The target is the protein annotated as "Transposase and inactivated derivatives" from Kurthia zopfii.

Target sequence: MHCIFNLPENLNVEFFEGDLFVTPPKLQNCFCEGRLHMHEKRVQAIKHSYTFESGVVMIHLMIRTYRCSCCKHQFTCDGQLGVQKGTTQNFRQIAVDYAEATSLQKAALKFSTPKSTIWHWQKQLSFQ

Starting minibinder sequence: NALGLSAANDEPVSDEDFRRLQRLYRRLRRRLRRARRRGDDPREIARMEIIAEHARWVIVQRRRGRRVGRVGRAVIAAMESILAAQ

Structure prediction before any mutation:
């Protein structure tokens, strides 16, 4: 499952008909060794991949915000998927690869994403 | 659906779907408790736990009047699939 969808192996993943349910592992300790307490959690739907059968594959990502009881820092764990404006880095890379193999117009249609957005991603990724 | 999959752009969970969601969630929790007691396959237990956590979050949001229909329908389908598999 993880390999097919290019997901880090440490994520808890389940797949149903074009939807991935993704839960990062729960954190217990801060890097300062203080105990973490979960402050908030939410589920966000994020574009992640594409299959012929389902089209755009969404993830329902469990995003948890923790607070350290010791150092009082608050931080959010989102699975290191490069989430940006409702997309993962994997989704942006797939869309750019397709645009480069075909055209911006064809990629925009396939991934339901404006051409200008894919063009901006193409520029971002070229600086890696 | 555009990139803006925020609560503002989502549908509410209907009364019918909410009753179904709550019923499936209770059944899933019961199966999960039994699976833990029996020491069933850890992978199957983890699978149920992922979906149960999402289902609980949807139930809480719906009670708060939040529009989470997309996730709600996906969670219903996932629970139906899990419960039918046994």

All structures and outcomes described here are computed predictions, and none has been measured in the laboratory.

The first mutant has tryptophan in place of the binder's Ala2, methionine in place of Leu5 and valine in place of His54. The two loop residues make no steady target contact, while His54, on helix 2, lies against the target's Phe21, Val43, His60 and Met62 and hydrogen-bonds to the His60 backbone. Predicted affinity falls sharply from the starting design, and no reliable binding mode emerges. Valine may be too short for this site, although the loop mutations could contribute.

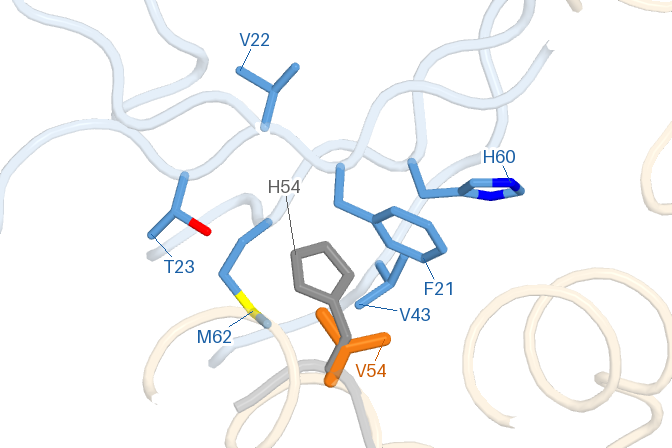
Valine in place of His54, overlaid on the earlier pose near target Phe21, Val43, His60 and Met62, with the old side chain gray, the new one orange and target residues blue. Each close-up shows one of several predicted models, with close polar atoms joined by dashes; the discussion ignores those that don't recur across predictions.

Next come tyrosine in place of Leu3, lysine in place of Glu53 and valine in place of Ala78. Leu3 grazes the target's Lys47, Glu53 on helix 2 forms salt bridges with its Lys41 and Arg64, and Ala78 on helix 3 meets its Phe16 and Phe21. The combination is predicted to be highly damaging, and the binder cannot be placed with confidence. Charge reversal is the likeliest culprit, since it would bring like charges together.

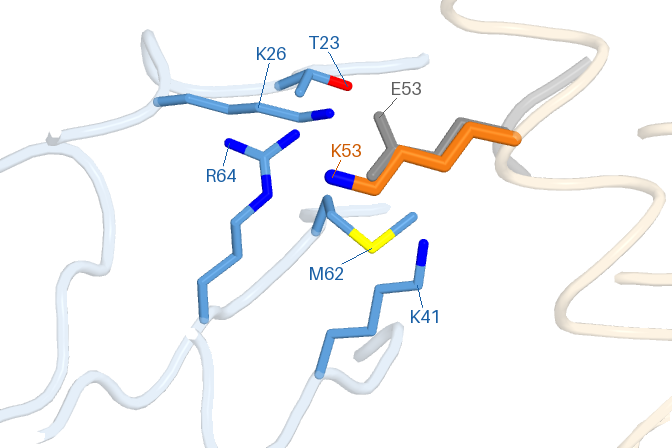
Lysine in place of Glu53, overlaid on the earlier pose near target Lys41, Met62 and Arg64.

Phenylalanine in place of His54 changes only the ring that faces the target's Phe21, Val43, His60 and Met62. This mutant comes out far ahead in the prediction and becomes the current lead. The new ring keeps those neighbors and also reaches the target's Val22 and Thr23. A larger, nonpolar ring probably suits this mostly hydrophobic patch well enough to outweigh the lost backbone hydrogen bond.

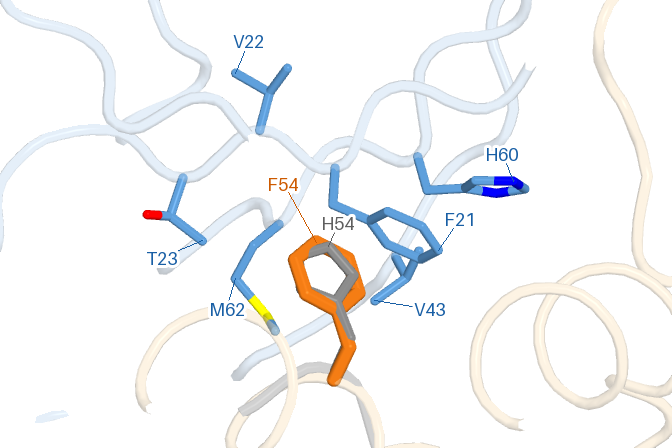
Phenylalanine in place of His54, among target Phe21, Val22, Thr23, Val43, His60 and Met62.

Alanine in place of Glu53 removes the side chain that pairs with the target's Lys41 and Arg64 and rests against Met62. The mutation is predicted to be strongly deleterious and yields no dependable pose. Because no positive charge is introduced, the result suggests that the acid itself helps hold the complex together.

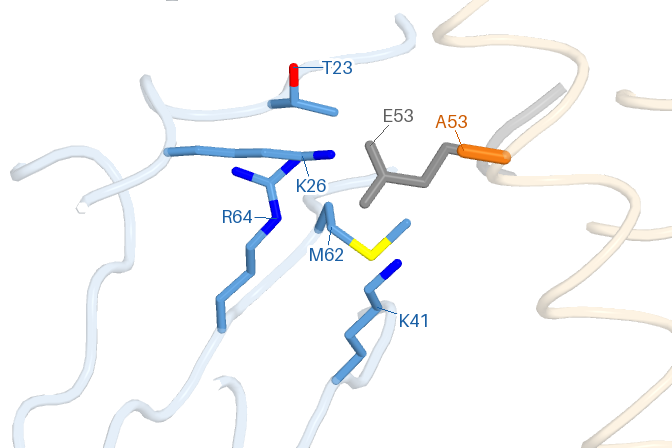
Alanine in place of Glu53, overlaid on the earlier pose near target Lys41, Met62 and Arg64.

Another helix 2 mutant carries aspartate in place of Ile50, which touches the target's Asn12 and Glu14 in the current lead. Predicted affinity falls steeply. The aspartate only brushes the target's Asn12 and Thr23, and the binder's Phe54 loses touch with Thr23. Trading a hydrophobic side chain for an acid near Glu14 probably costs packing and adds repulsion.

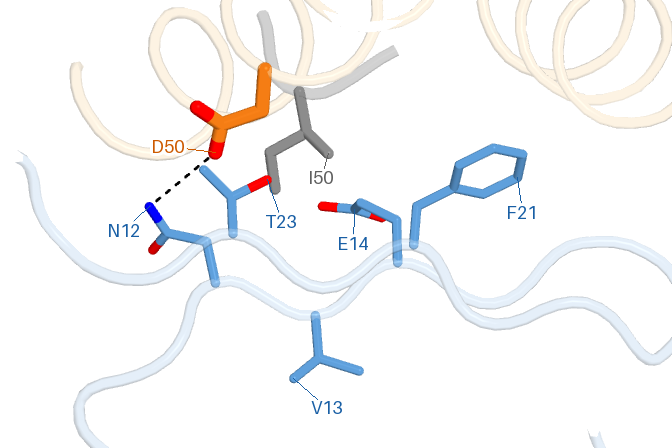
Aspartate in place of Ile50, near target Asn12, Glu14, Phe21 and Thr23.

The following mutant combines asparagine in place of Leu3, asparagine in place of the binder's Asp17 and arginine in place of Ala77. Leu3 skims the target's Lys85 and Gly86, while the other two, on helices 1 and 3, have no steady partner. The set is predicted to be beneficial, and all three mutations pass into the current lead. Arg77 forms a salt bridge with the target's Asp19, whereas Asn3 stays marginal and Asn17 makes no lasting contact. The bridge is a plausible source of the gain, but its effect is not isolated.

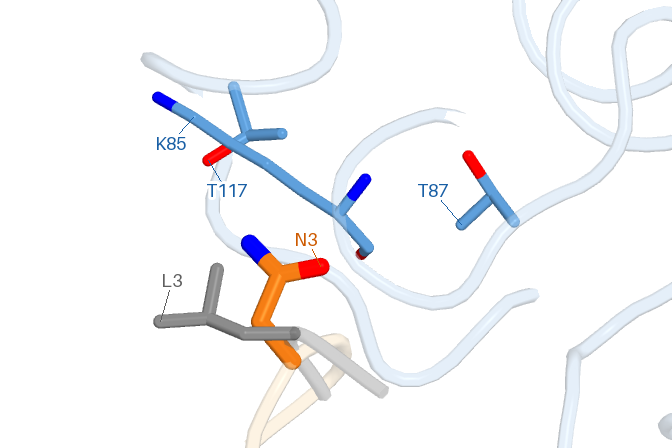
Asparagine in place of Leu3, near target Lys85, Thr87 and Thr117.

Glutamine in place of Phe54 exchanges the ring lying against the target's Phe21, Thr23, Val43, His60 and Met62 for a flexible amide. This is computed to be very unfavorable, with no trustworthy placement of the binder. Glutamine presumably lacks the flat surface that both histidine and phenylalanine offer here.

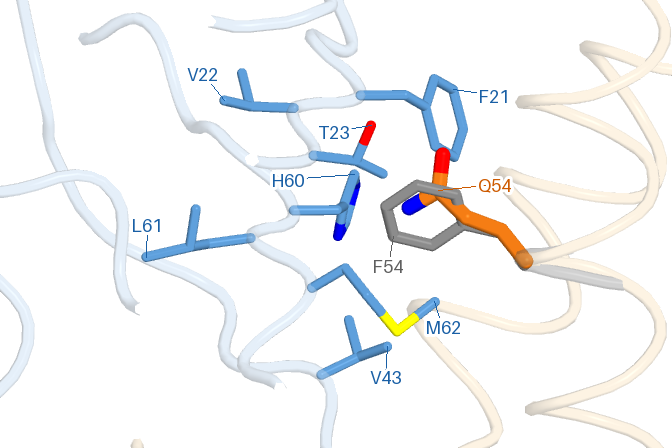
Glutamine in place of Phe54, overlaid on the earlier pose near target Phe21, Val43, His60 and Met62.

On helix 3, threonine in place of Val71 alters a residue that touches the target's His60. Predicted affinity rises, and this mutant takes over as the current lead. Thr71 keeps the contact and adds a hydrogen bond to His60, while the binder's Ile50 shifts from target Asn12 to Glu14. As threonine and valine are similar in shape, the hydroxyl probably accounts for the gain.

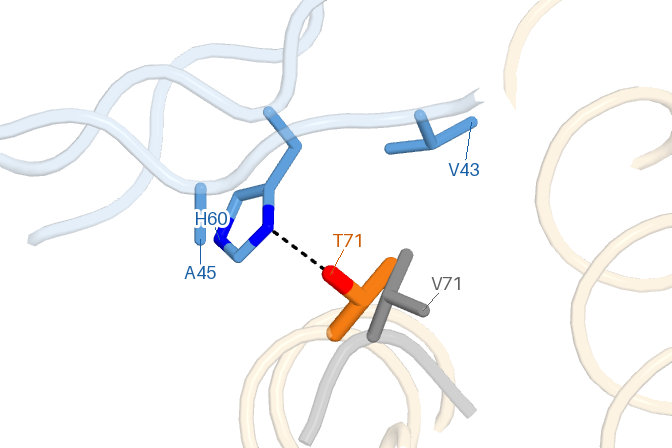
Threonine in place of Val71, near target Val43, Ala45 and His60.

Tyrosine in place of Trp57 is then combined with two reversions, valine in place of Thr71 and alanine in place of Arg77. Trp57, on helix 2, covers the target's Arg42 and Val43, Thr71 hydrogen-bonds to His60, and Arg77 pairs with Asp19. The mutant comes out behind in the prediction. Tyr57 additionally reaches the target's Lys41 and Met62 and hydrogen-bonds to the Val43 backbone, but both polar links from helix 3 disappear. Their loss could explain the decline, leaving the tyrosine's own effect uncertain.

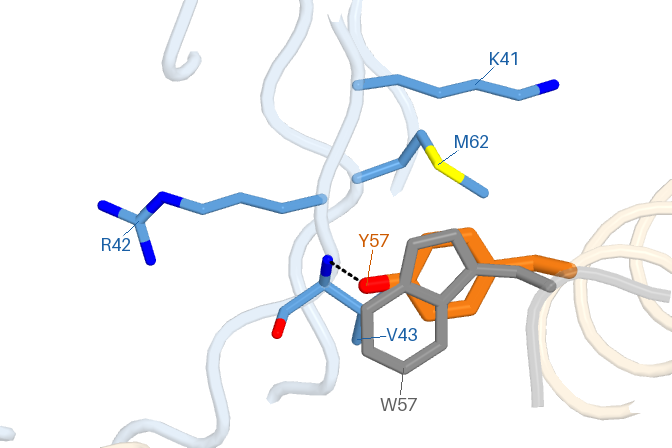
Tyrosine in place of Trp57, beside target Lys41, Arg42, Val43 and Met62.

The next mutant has lysine in place of Ala2, lysine in place of the binder's Arg47 and asparagine in place of Ala74. Ala2 has no regular partner, Arg47 on helix 2 lies against the target's Phe16 and forms a salt bridge with Glu14, and Ala74 on helix 3 sits against Asp19, Phe21 and His60. Together they are predicted to be severely damaging. The new Lys47 still touches Glu14 but loses the bridge and Phe16. Asn74 hydrogen-bonds to Asp19 and His60, yet no longer meets Phe21, and the Arg77 bridge breaks. The new hydrogen bonds apparently cannot repay these losses.

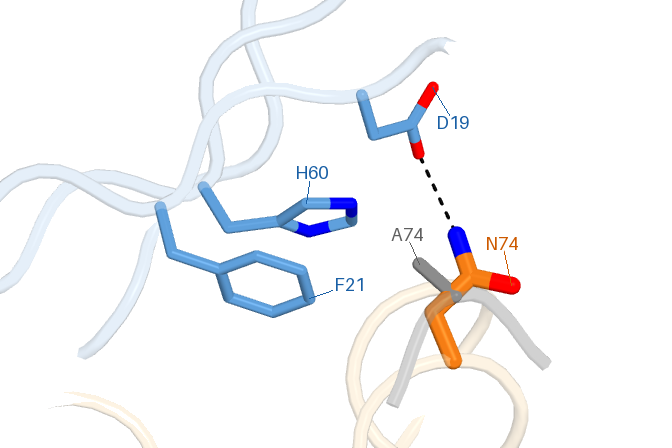
Asparagine in place of Ala74, beside target Asp19, Phe21 and His60.

Aspartate in place of Glu53 shortens the acid that engages the target's Lys41, Arg64 and Met62. The mutation is predicted to be neutral, and the current lead stays. Asp53 retains only the Lys41 salt bridge. Taken with the alanine and lysine mutants, this suggests that a negative charge near Lys41 matters more than reaching Arg64.

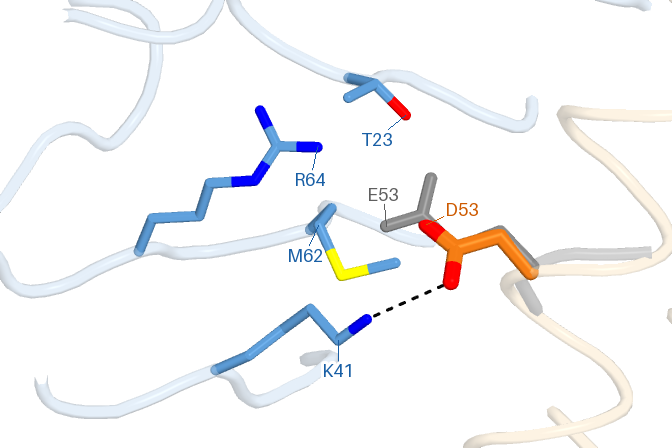
Aspartate in place of Glu53, near target Lys41, Met62 and Arg64.

Tryptophan in place of Leu5, tryptophan in place of Arg70 and isoleucine in place of Thr71 all add hydrophobic bulk. Leu5 touches the target's Ala45, Arg70 on helix 3 lightly contacts Ala45 and His60, and Thr71 hydrogen-bonds to His60. The result is computed to be unfavorable. Trp5 stays on Ala45, Trp70 spreads over the target's Val43, Gln44, Ala45 and His60, and Ile71 contacts Val43 and His60 without a hydrogen bond. The binder's Ala74 and Val75 lose His60 and Phe21 respectively, so the bulk may disturb the seating of helix 3.

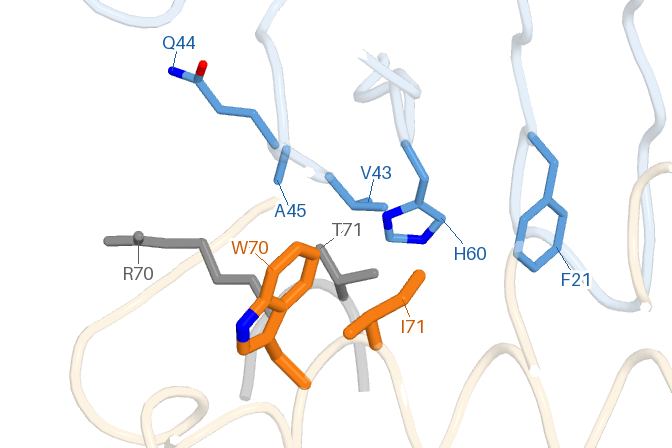
Tryptophan in place of Arg70 and isoleucine in place of Thr71, near target Val43, Gln44, Ala45 and His60.

Helix 2 next receives asparagine in place of Ile50, leucine in place of Phe54 and phenylalanine in place of Trp57. The original residues contact, in turn, the target's Glu14, the patch around Phe21 and Met62, and Arg42 with Val43. Predicted affinity drops a long way. Asn50 hydrogen-bonds to Glu14 and Phe57 adds Lys41 and Met62, but Leu54 holds only Phe21. The pose shifts, and the binder's Glu53 loses its salt bridges. Losing the ring at position 54 may be central, though the three effects cannot be separated.

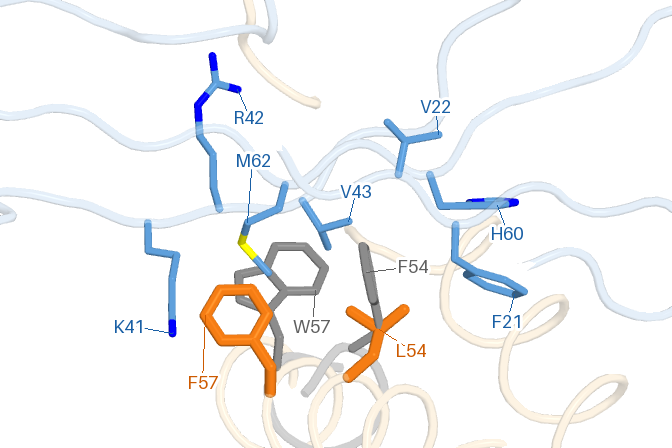
Leucine in place of Phe54 and phenylalanine in place of Trp57, near target Phe21, Lys41, Arg42, Val43 and Met62.

Another mutant brings together valine in place of Trp57, tyrosine in place of Ala74 and lysine in place of Arg77. Trp57 rests on the target's Arg42 and Val43, Ala74 meets Asp19, Phe21 and His60, and Arg77 bridges to Asp19. It comes out far behind in the prediction. Val57 keeps those neighbors and adds Lys41 and Met62, Tyr74 loses Phe21, and Lys77 leaves Asp19 to touch the target's Glu17. The binder's Ser81 also parts from Phe16, suggesting that tyrosine may be too large for the space beneath helix 3.

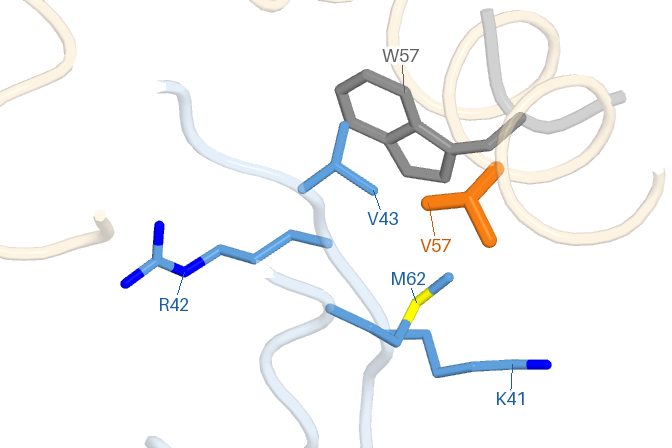
Valine in place of Trp57, beside target Lys41, Arg42, Val43 and Met62.

Phenylalanine in place of Ala78 enlarges a residue facing the target's Phe16 and Phe21. This is predicted to be tolerated, with no real gain, and is not carried forward. The ring keeps both partners and reaches Glu14, but the binder's Arg47, Ile51 and Ile82 lose Phe16 while Arg77 gains it. It seems largely to replace packing that its neighbors already supplied.

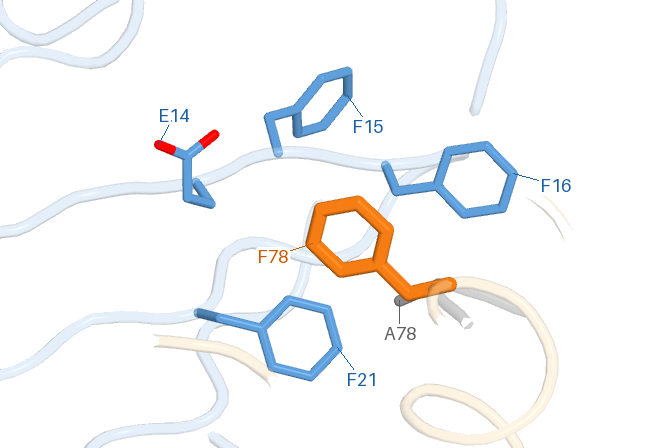
Phenylalanine in place of Ala78, near target Glu14, Phe16 and Phe21.

Serine in place of Thr71, serine in place of Ala74 and methionine in place of Ser81 all fall on helix 3. Thr71 hydrogen-bonds to the target's His60, Ala74 touches Asp19, Phe21 and His60, and Ser81 meets Phe16. Predicted affinity is essentially unchanged, so the current lead stands. Ser71 preserves the hydrogen bond, Ser74 bonds to Asp19 and His60 but leaves Phe21, and Met81 touches Phe16 and the target's Glu17. Arg77 switches its salt bridge from Asp19 to Glu17, so gains and losses may cancel.

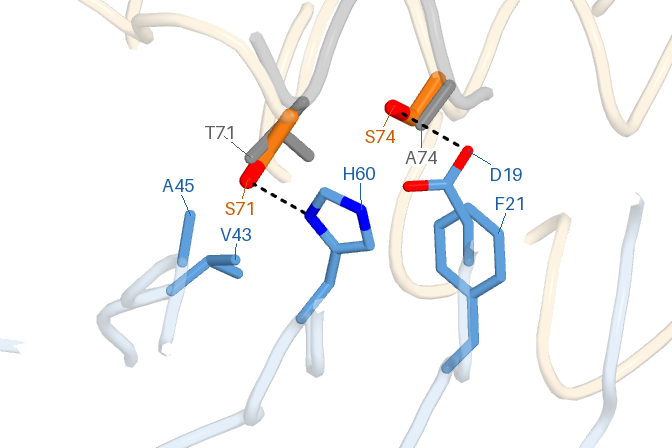
Serine in place of both Ala74 and Thr71, near target Asp19, Phe21, Val43 and His60.

The best design overall is the lead established by threonine in place of Val71, which also carries Asn3, Asn17, Phe54 and Arg77. It comes out far ahead of the starting design in the prediction, and its interface is modelled with confidence.

Final sequence: NANGLSAANDEPVSDENFRRLQRLYRRLRRRLRRARRRGDDPREIARMEIIAEFARWVIVQRRRGRRVGRTGRAVIRAMESILAAQ

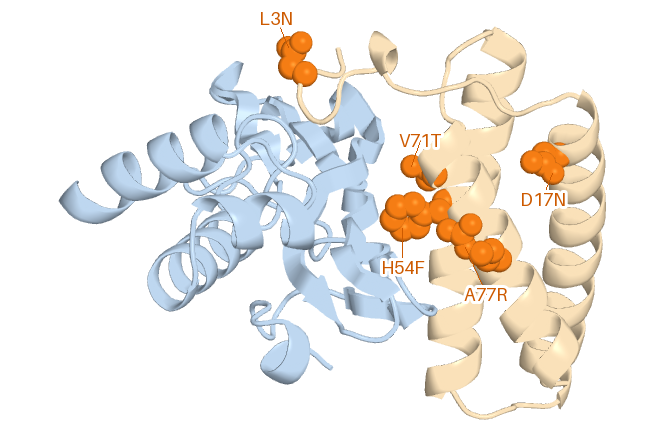
The whole final complex, with the target pale blue, the binder pale orange and side chains that differ from the start as orange spheres.

The predictions favor a binder that lays helices 2 and 3 across the target's strands. The clearest preferences are phenylalanine at binder position 54, against the target's Phe21, Val43, His60 and Met62, and an acid of either length at 53, facing Lys41. Position 50 does better with isoleucine than with an acid near Glu14. Position 71 favors a small hydroxyl side chain that can hydrogen-bond to His60.

Evidence from combined mutations, which is less certain, supports keeping Arg47 opposite the target's Glu14, Trp57 over Arg42 and Val43, a small residue at 74, and Arg77 within reach of Asp19 or Glu17. The binder's Ile51, Val75, Ala78, Ser81 and Ile82 together cover the target's Phe16 and Phe21, and a larger residue at 78 brings no predicted benefit. The models argue against nonaromatic residues at 54, removal or reversal of the charge at 53, and probably extra bulk at 70, 71 and 74. Added contacts are not expected to help when they displace those already holding the two helices.